# Exploring a nanobody interface with a phage head-tail connector protein

The target is a phage head-tail connector protein from Bacillales, and the site is a mostly helical surface that mixes charged and hydrophobic side chains.

Target sequence: MISNEILEDFKRRLRITHSSENEMITSLLEQSYADIQYKCGHFNLDENIRGKELVLERTRYLYHDAIEYFEERFVNQIHSLGIELSVNGSDDNDTSQLQT

Starting nanobody (VHH): QVQLQESGGGLVQPGGSLRLSCAASGFTISDRTMYWVRQAPEKGLEWVSTIINSLGSTYYKDSVKGRFTVSRDNAKNTLYLQMNSLKPEDAAQYYCAKREREPDPDYLSHSELGYRGQGTQVTVSS

Here is the predicted structure of the unmutated complex.
């Protein structure tokens, strides 16, 4: 679920000052969140900085009609998040046990 | 030059169906993320649906999910919106639209949803 804080953070990064696209942007953020979790593993969007950055960046590429460039440019960050989440994949673990 | 022309609107009874078309010229429709938006007198401009460039993923406003389907025919360079189970709240002027794409994704700035056609009117009589 995309919080208003995440939506406003996205809009601030792109310097969007109107609200007429809020539902659309929220839908893109939700889809990016689902895709990043599919590729990397489950994470809390409000608590994982690497995951949040990937979701925001993926959504920025979607918004600007450039999504086909996202994966090749973020391949290392996607891989690193996947390793982080797989190492911490047991219940209630924090994310500090293995760093890449 | 980019041109979009919507068609297929009309008067329909509640529960009815319409298929909107958006003929595109000046670009290849499958290369671009395309939007359906609508404007009703009481709501202003409202996003309805998106189909993502060559990836083809589709997204819908919650109130139209399961009733509307966006698609395209690349041979005809045409975007479609199949609208089923129409309700009075769906009455609006419908537009297809796209954003201007930045030539370099790393040089991203604010872009507007600035390309759309004249629109096509959907009226749902009660």
């Amino acid at each position: 679920m995309i919080s208003n804080e995440i939506l406003e953070d996205f809009k601030r990064r792109l310097r969007i000052t109107h609200s007429s696209e809020n539902e659309m942007i929220t839908s893109l953020l939700e889809q990016s969140y689902a895709d990043i979790q599919y590729k990397c593993g489950h994470f809390n969007l409000d608590e994982n900085i690497r995951g949040k950055e990937l979701v925001l960046e993926r959504t920025r590429y979607l918004y600007h009609d450039a999504i086909e460039y996202f994966e090749e440019r973020f391949v290392n960050q996607i891989h690193s998040l996947g390793i982080e989440l797989s190492v911490n994949g047991s219940d209630d673990n924090d994310t500090s046990q293995l760093q890449t | 030059q980019v041109q979009l022309q919507e068609s297929g609107g009309g008067l329909v009874q509640p529960g009815g169906s319409l298929r909107l078309s958006c003929a595109a010229s000046g670009f290849t429709i499958s290369d671009r993320t395309m939007y359906w938006v609508r404007q009703a007198p009481e709501k202003g401009l409202e996003w309805v649906s998106t189909i993502i460039n060559s990836l083809g993923s589709t997204y819908y406003k919650d109130s139209v999910k399961g009733r509307f389907t966006v698609s395209r025919d690349n041979a005809k360079n045409t975007l479609y919106l199949q609208m089923n189970s129409l309700k009075p709240e769906d009455a609006a002027q419908y537009y297809c639209a796209k954003r201007e794409r930045e030539p370099d994704p790393d040089y991203l700035s604010h872009s507007e949803l600035g390309y759309r056609g004249q629109g096509t009117q959907v009226t749902v009589s009660s």

Residues are numbered sequentially along each chain, not by an antibody scheme. One side of the site includes target E21, E23, M24 and Q31; the other runs from target R60 to R73, with D65 in a loop between helices. The starting binder meets this surface with its framework and all three variable loops, CDR1, CDR2 and CDR3.

All structures and binding outcomes here are computed predictions, not measurements. Each candidate is built on the running best and compared with it.

## 1. P105L

As a variant of the starting design, P105L is predicted to be about as effective a binder. In CDR3, proline rests against target Y61 and Y69. Leucine keeps Y61, exchanges Y69 for A66 and makes a backbone hydrogen bond to target R60. The gains and losses seem to cancel, and proline stays.

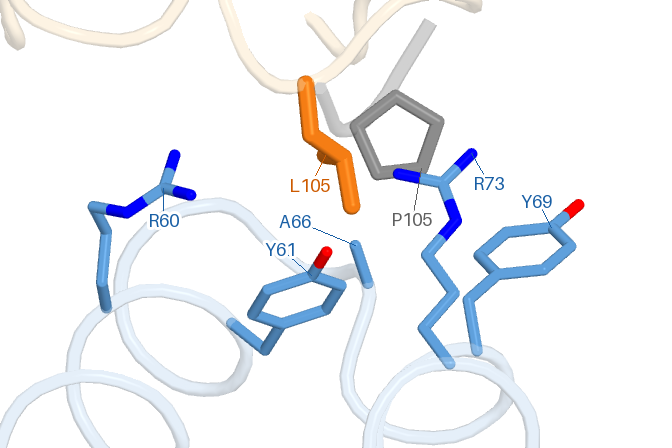
P105L near target R60, Y61, A66 and Y69, with the old side chain in gray, the new one in orange and target residues in blue. Here and below, any dashes link polar atoms that lie close in one sampled model; only those that persist from model to model count as bonds in the text.

## 2. S54K

With S54K, the binder is predicted to hold the target more tightly. The CDR2 serine has no steady partner, and lysine only grazes target E68, though their opposite charges may help.

Elsewhere, binder P103 settles against target D65, and the backbones of P105 and L108 gain hydrogen bonds to target R73 and R60, respectively. Binder N53 and R101 lose hydrogen bonds to target D65, as does R99 to the backbone of target Y63. The benefit could therefore be partly indirect. S54K is carried forward.

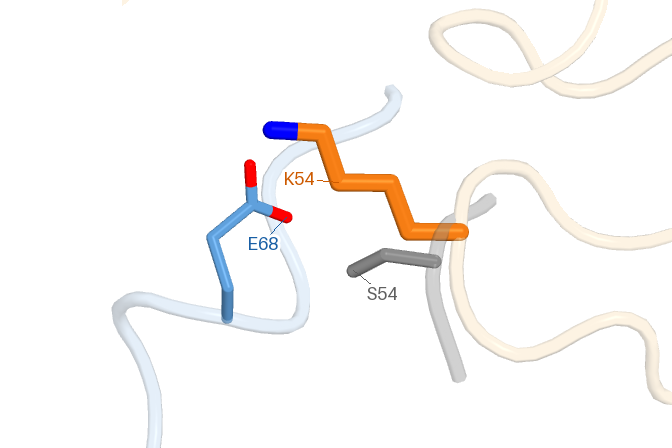
S54K beside target E68.

## 3. Y35L

Once Y35L is introduced, binding is expected to fall sharply relative to the running best. The CDR1 tyrosine lies against target M24, whereas the leucine variant has no reliably modelled position on the target. Aromatic rings pair well with methionine, so hydrophobicity alone may be insufficient here.

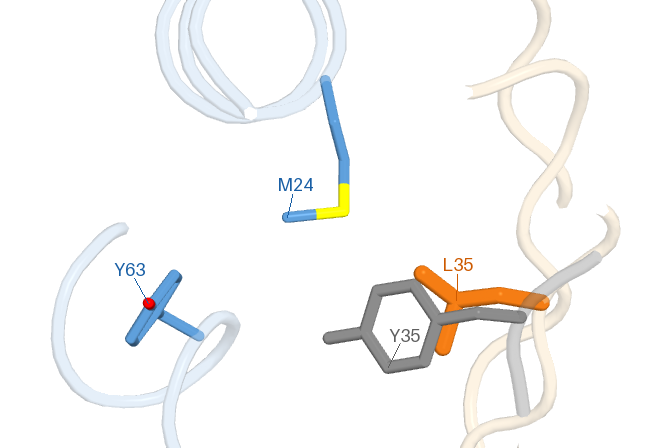
Y35L with target M24 and Y63.

## 4. R99K

As a variant of the running best, R99K is a much weaker predicted binder. This CDR3 arginine forms a salt bridge with target E21 while both touching and hydrogen-bonding to target Y63. Lysine preserves the salt bridge and packing but loses the hydrogen bond, although binder N53 regains its bond to target D65. The position probably needs arginine's broad guanidinium group, which can engage several partners at once.

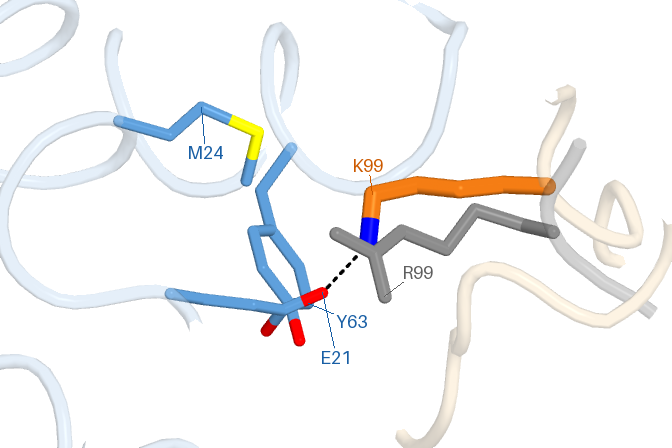
R99K with target E21, M24 and Y63.

## 5. S111G

With S111G, the modelled binder holds the target more loosely. Serine in CDR3 only brushes target Y63 and H64; glycine has no lasting contact, while neighboring binder H110 gains a backbone hydrogen bond to H64. These contacts explain little, but glycine's flexibility may make the loop costlier to hold in shape.

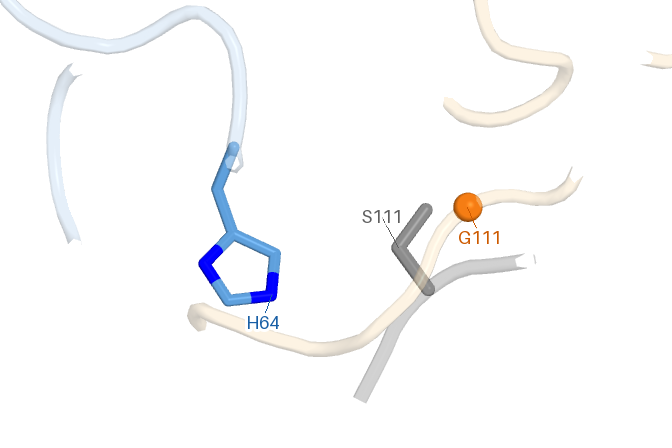
S111G near target H64.

## 6. P105F

Binding is expected to drop steeply once P105F is made. In the running best, proline sits against target Y69 and R73, and its backbone hydrogen-bonds to R73. Phenylalanine scarcely reaches R73, and the binder shifts on the target.

Binder D106 loses its salt bridge to target R73, P103 leaves target D65, and L108 loses its backbone bond to target R60. New hydrogen bonds from binder N53 and Y59 do not compensate. The bulky, rigid ring probably fits poorly here.

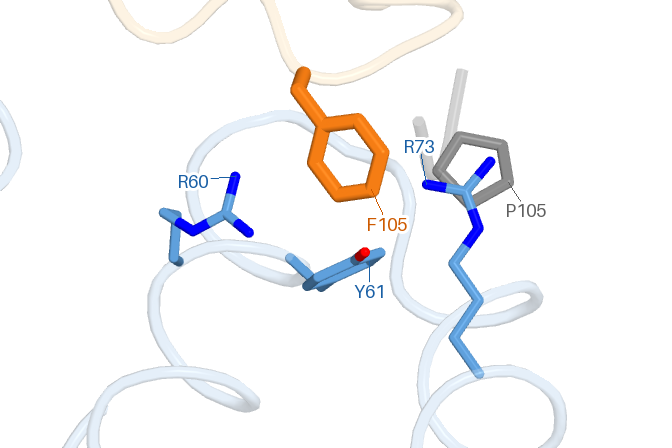
P105F with target R60, Y61 and R73, the old binder overlaid on the new pose.

## 7. Y35N

The Y35N variant is predicted to be a weaker binder than the running best. Asparagine gives up tyrosine's contact with target M24 and finds no stable replacement, though binder H110 now touches target R15. The penalty is smaller than with leucine, a difference the contacts do not settle. Both results suggest that the ring is useful.

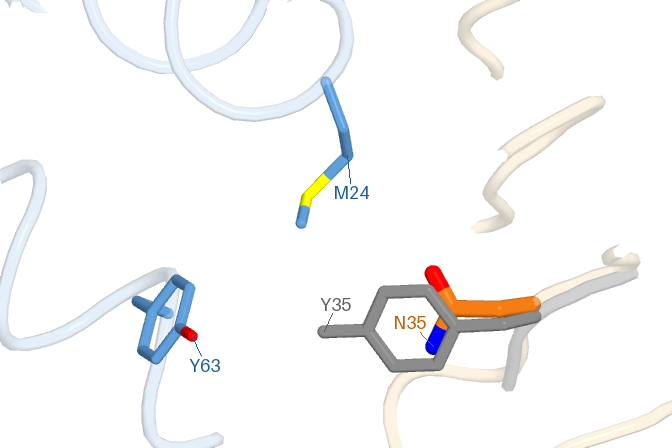
Y35N with target M24 and Y63.

## 8. D106Q

D106Q loosens the binder's predicted hold on the target. The CDR3 aspartate forms a salt bridge with target R73, which neutral glutamine merely skims. Binder P105 also loses its packing and hydrogen bond with R73, while contacts around target Y63 and D65 rearrange. Releasing R73 without finding another local partner is a plausible cause.

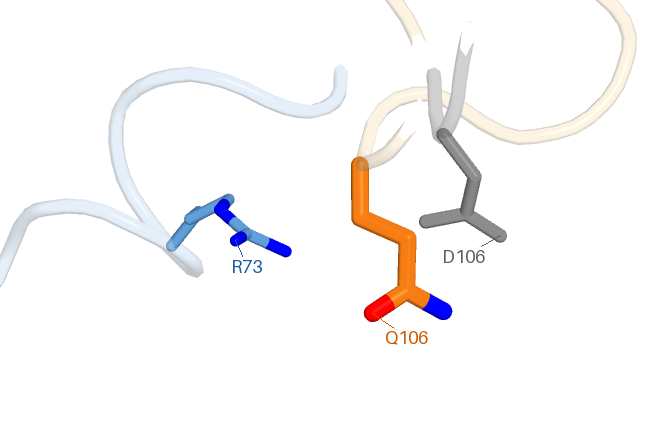
D106Q beside target R73.

## 9. P105M

With P105M in place, binding is expected to decrease relative to the running best. Methionine abandons proline's partners, target Y69 and R73, and spreads across R60, Y61, H64 and A66. Binder L108 loses its packing and backbone bond with target R60, and contacts with target D65 are reshuffled. The longer side chain may gain its contacts at its neighbors' expense.

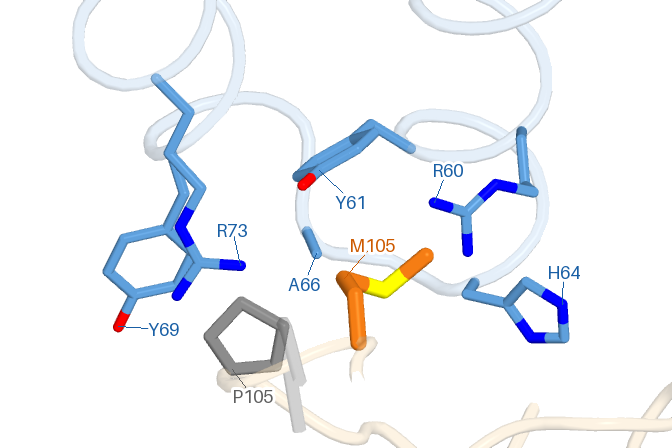
P105M among target R60, Y61, H64, A66, Y69 and R73.

## 10. P105L

As a variant of the running best, which now carries S54K, P105L is predicted to be a roughly equal binder. Leucine lies against target Y61, A66 and R73, and its backbone bonds to target R60 instead of R73. Binder D106 loses its salt bridge and L108 loses contacts, while N53, R99 and H110 gain others. Again the exchange looks balanced, and proline is retained.

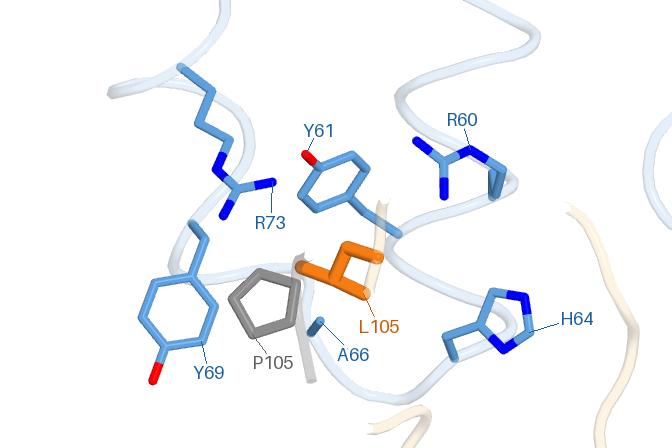
P105L among target R60, Y61, A66, Y69 and R73.

## 11. R99M

With R99M, the binder is predicted to hold the target far more loosely. No dependable bound arrangement emerges, so new contacts cannot be assigned. Methionine is long, but it lacks the charge that pairs with target E21 and the donors that bond to target Y63. Length alone appears inadequate.

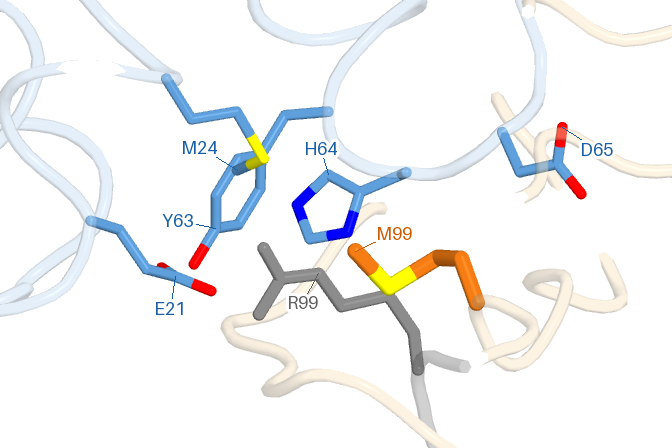
R99M with target E21, M24, Y63, H64 and D65.

## 12. R99G

Once R99G is made, expected binding falls far below that of the running best. Glycine removes the whole side chain that links target E21 and Y63, and the binder's placement again becomes uncertain. Together with lysine and methionine, this suggests that arginine's combination of charge, reach and hydrogen bonding anchors the interface.

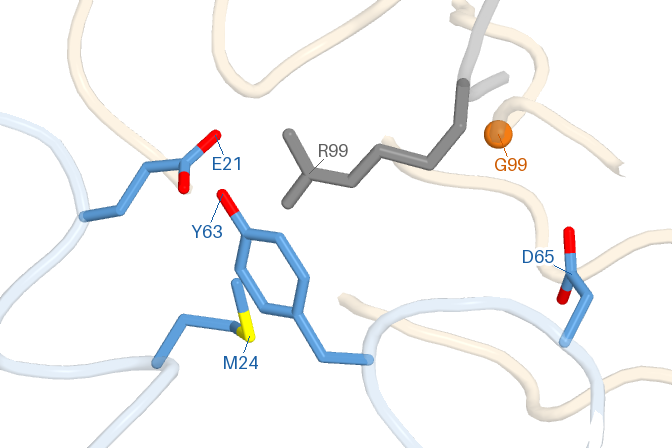
R99G with target E21, M24, Y63 and D65, the variant overlaid on the earlier design's pose.

## 13. I52Y

The I52Y variant is a much weaker predicted binder than the running best. Isoleucine in CDR2 makes a hydrophobic contact with target L62. Tyrosine is larger and has a polar tip, so it may crowd this spot, although the modelled complex is too uncertain to confirm that.

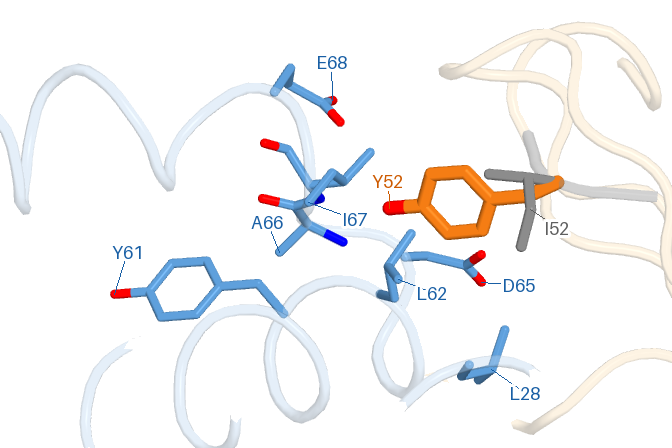
I52Y near target L28, L62, D65 and I67, the variant overlaid on the earlier design's pose.

## 14. D106H

With D106H, the binder is predicted to hold the target about as tightly as the running best does. Histidine replaces the salt bridge to target R73 with a hydrogen bond to target E57. Contacts around target Y63 and D65 rearrange, and binder P105 leaves target Y69. Finding a new partner may be why histidine is tolerated where glutamine is not. Aspartate stays.

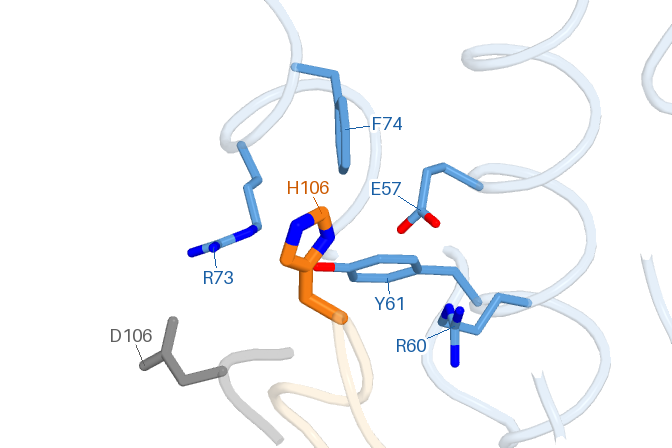
D106H with target E57, R60, Y61, R73 and F74, the old binder overlaid on the new pose.

## 15. I52A

Binding is expected to decrease greatly once I52A is introduced. Alanine is probably too short to reproduce isoleucine's contact with target L62, and this variant also cannot be placed with confidence. Since both enlarging and shrinking the side chain are costly, the position seems to need a close hydrophobic fit.

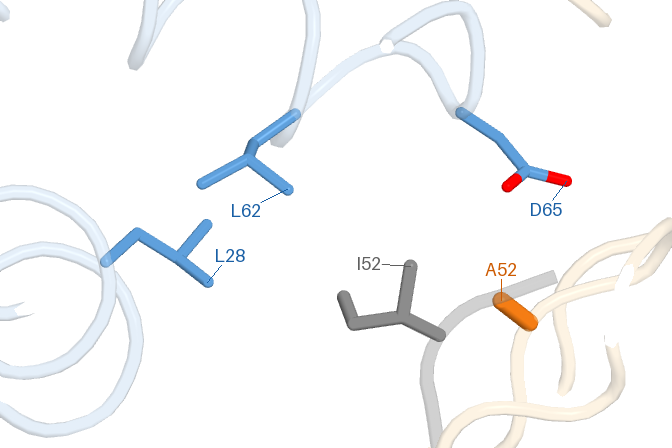
I52A with target L28, L62 and D65.

## 16. T33S

As a variant of the running best, T33S is predicted to be a stronger binder. Serine keeps the backbone and side-chain hydrogen bonds that this CDR1 threonine makes to target D65, shedding only a methyl group.

The contact changes lie elsewhere. Binder N53 gains packing against target D65 as R32 loses it, K54 settles against target E68, and H110 hydrogen-bonds to the backbone of target L14. Removing the methyl may let the surrounding loops seat more comfortably. T33S joins S54K in the running best.

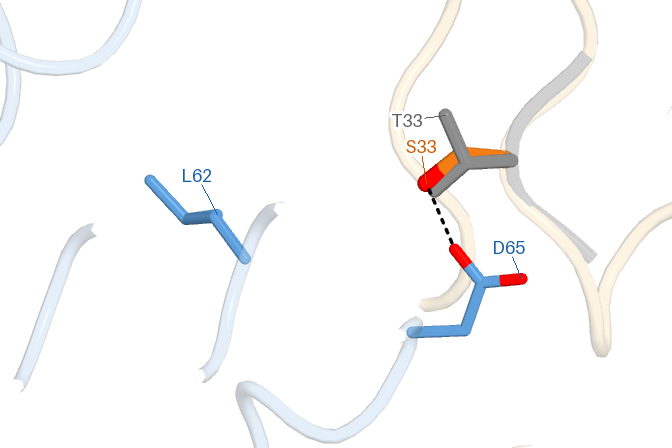
T33S with target L62 and D65.

## 17. R99K

On the binder carrying T33S/S54K, R99K gives a far looser predicted hold on the target. Lysine hydrogen-bonds to the backbone of target Y63, but loses arginine's other contacts with that residue and the salt bridge to target E21. Binder K54 also slips from target E68, while H110 and S111 lose hydrogen bonds to target L14 and Y63. In both backgrounds, conserving the charge appears insufficient, and arginine stays.

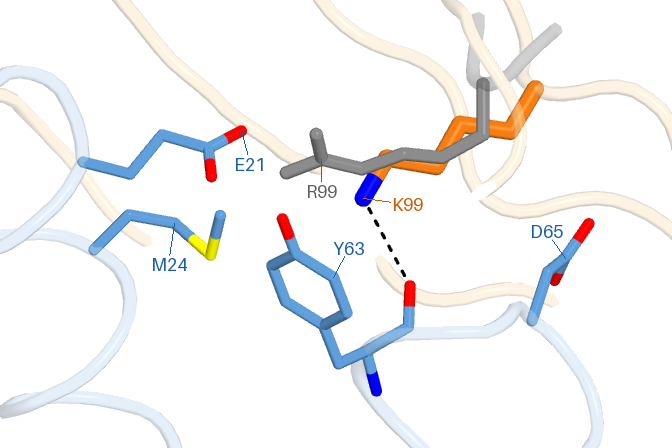
R99K with target E21, M24, Y63 and D65.

## The resulting design

The overall best design carries T33S/S54K. It is predicted to bind far better than the starting nanobody, with moderate confidence in the modelled interface.

Final sequence: QVQLQESGGGLVQPGGSLRLSCAASGFTISDRSMYWVRQAPEKGLEWVSTIINKLGSTYYKDSVKGRFTVSRDNAKNTLYLQMNSLKPEDAAQYYCAKREREPDPDYLSHSELGYRGQGTQVTVSS

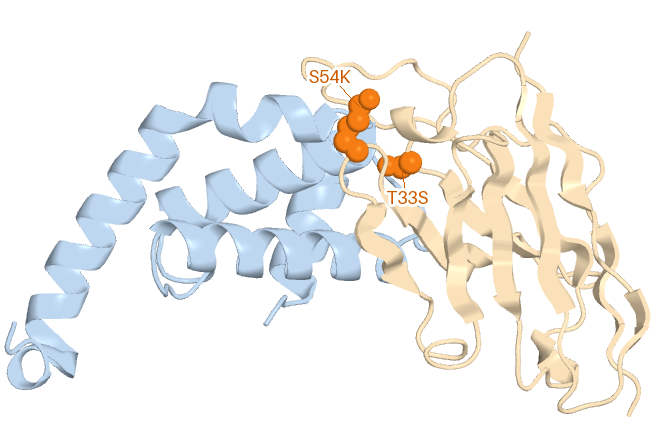
The whole final complex, with the target in pale blue, the binder in pale orange and the T33S/S54K side chains as orange spheres.

## What this target wants from a binder

The predictions favor keeping the binder's apparent anchors: arginine at 99 to span target E21 and Y63, a medium-sized hydrophobic isoleucine at 52 against target L62, and an aromatic tyrosine at 35 against target M24. Every replacement tried at these positions weakens predicted binding, even the conservative R99K.

Around the acidic target residues D65 and E68, the predictions favor hydrogen-bond donors and positive charge. A small hydroxyl side chain at binder position 33 and lysine at 54 work alongside R32 and N53. Framework W47 and K61 also meet the target near E23, but their importance is untested.

CDR3 allows some choice. The predictions accept proline or leucine at 105 and disfavor methionine and especially phenylalanine. At 106 they favor a side chain that finds a polar partner, either aspartate with target R73 or histidine with target E57, over glutamine. They also argue against glycine at 111, a reminder that a residue can matter even when it makes little direct contact with the target.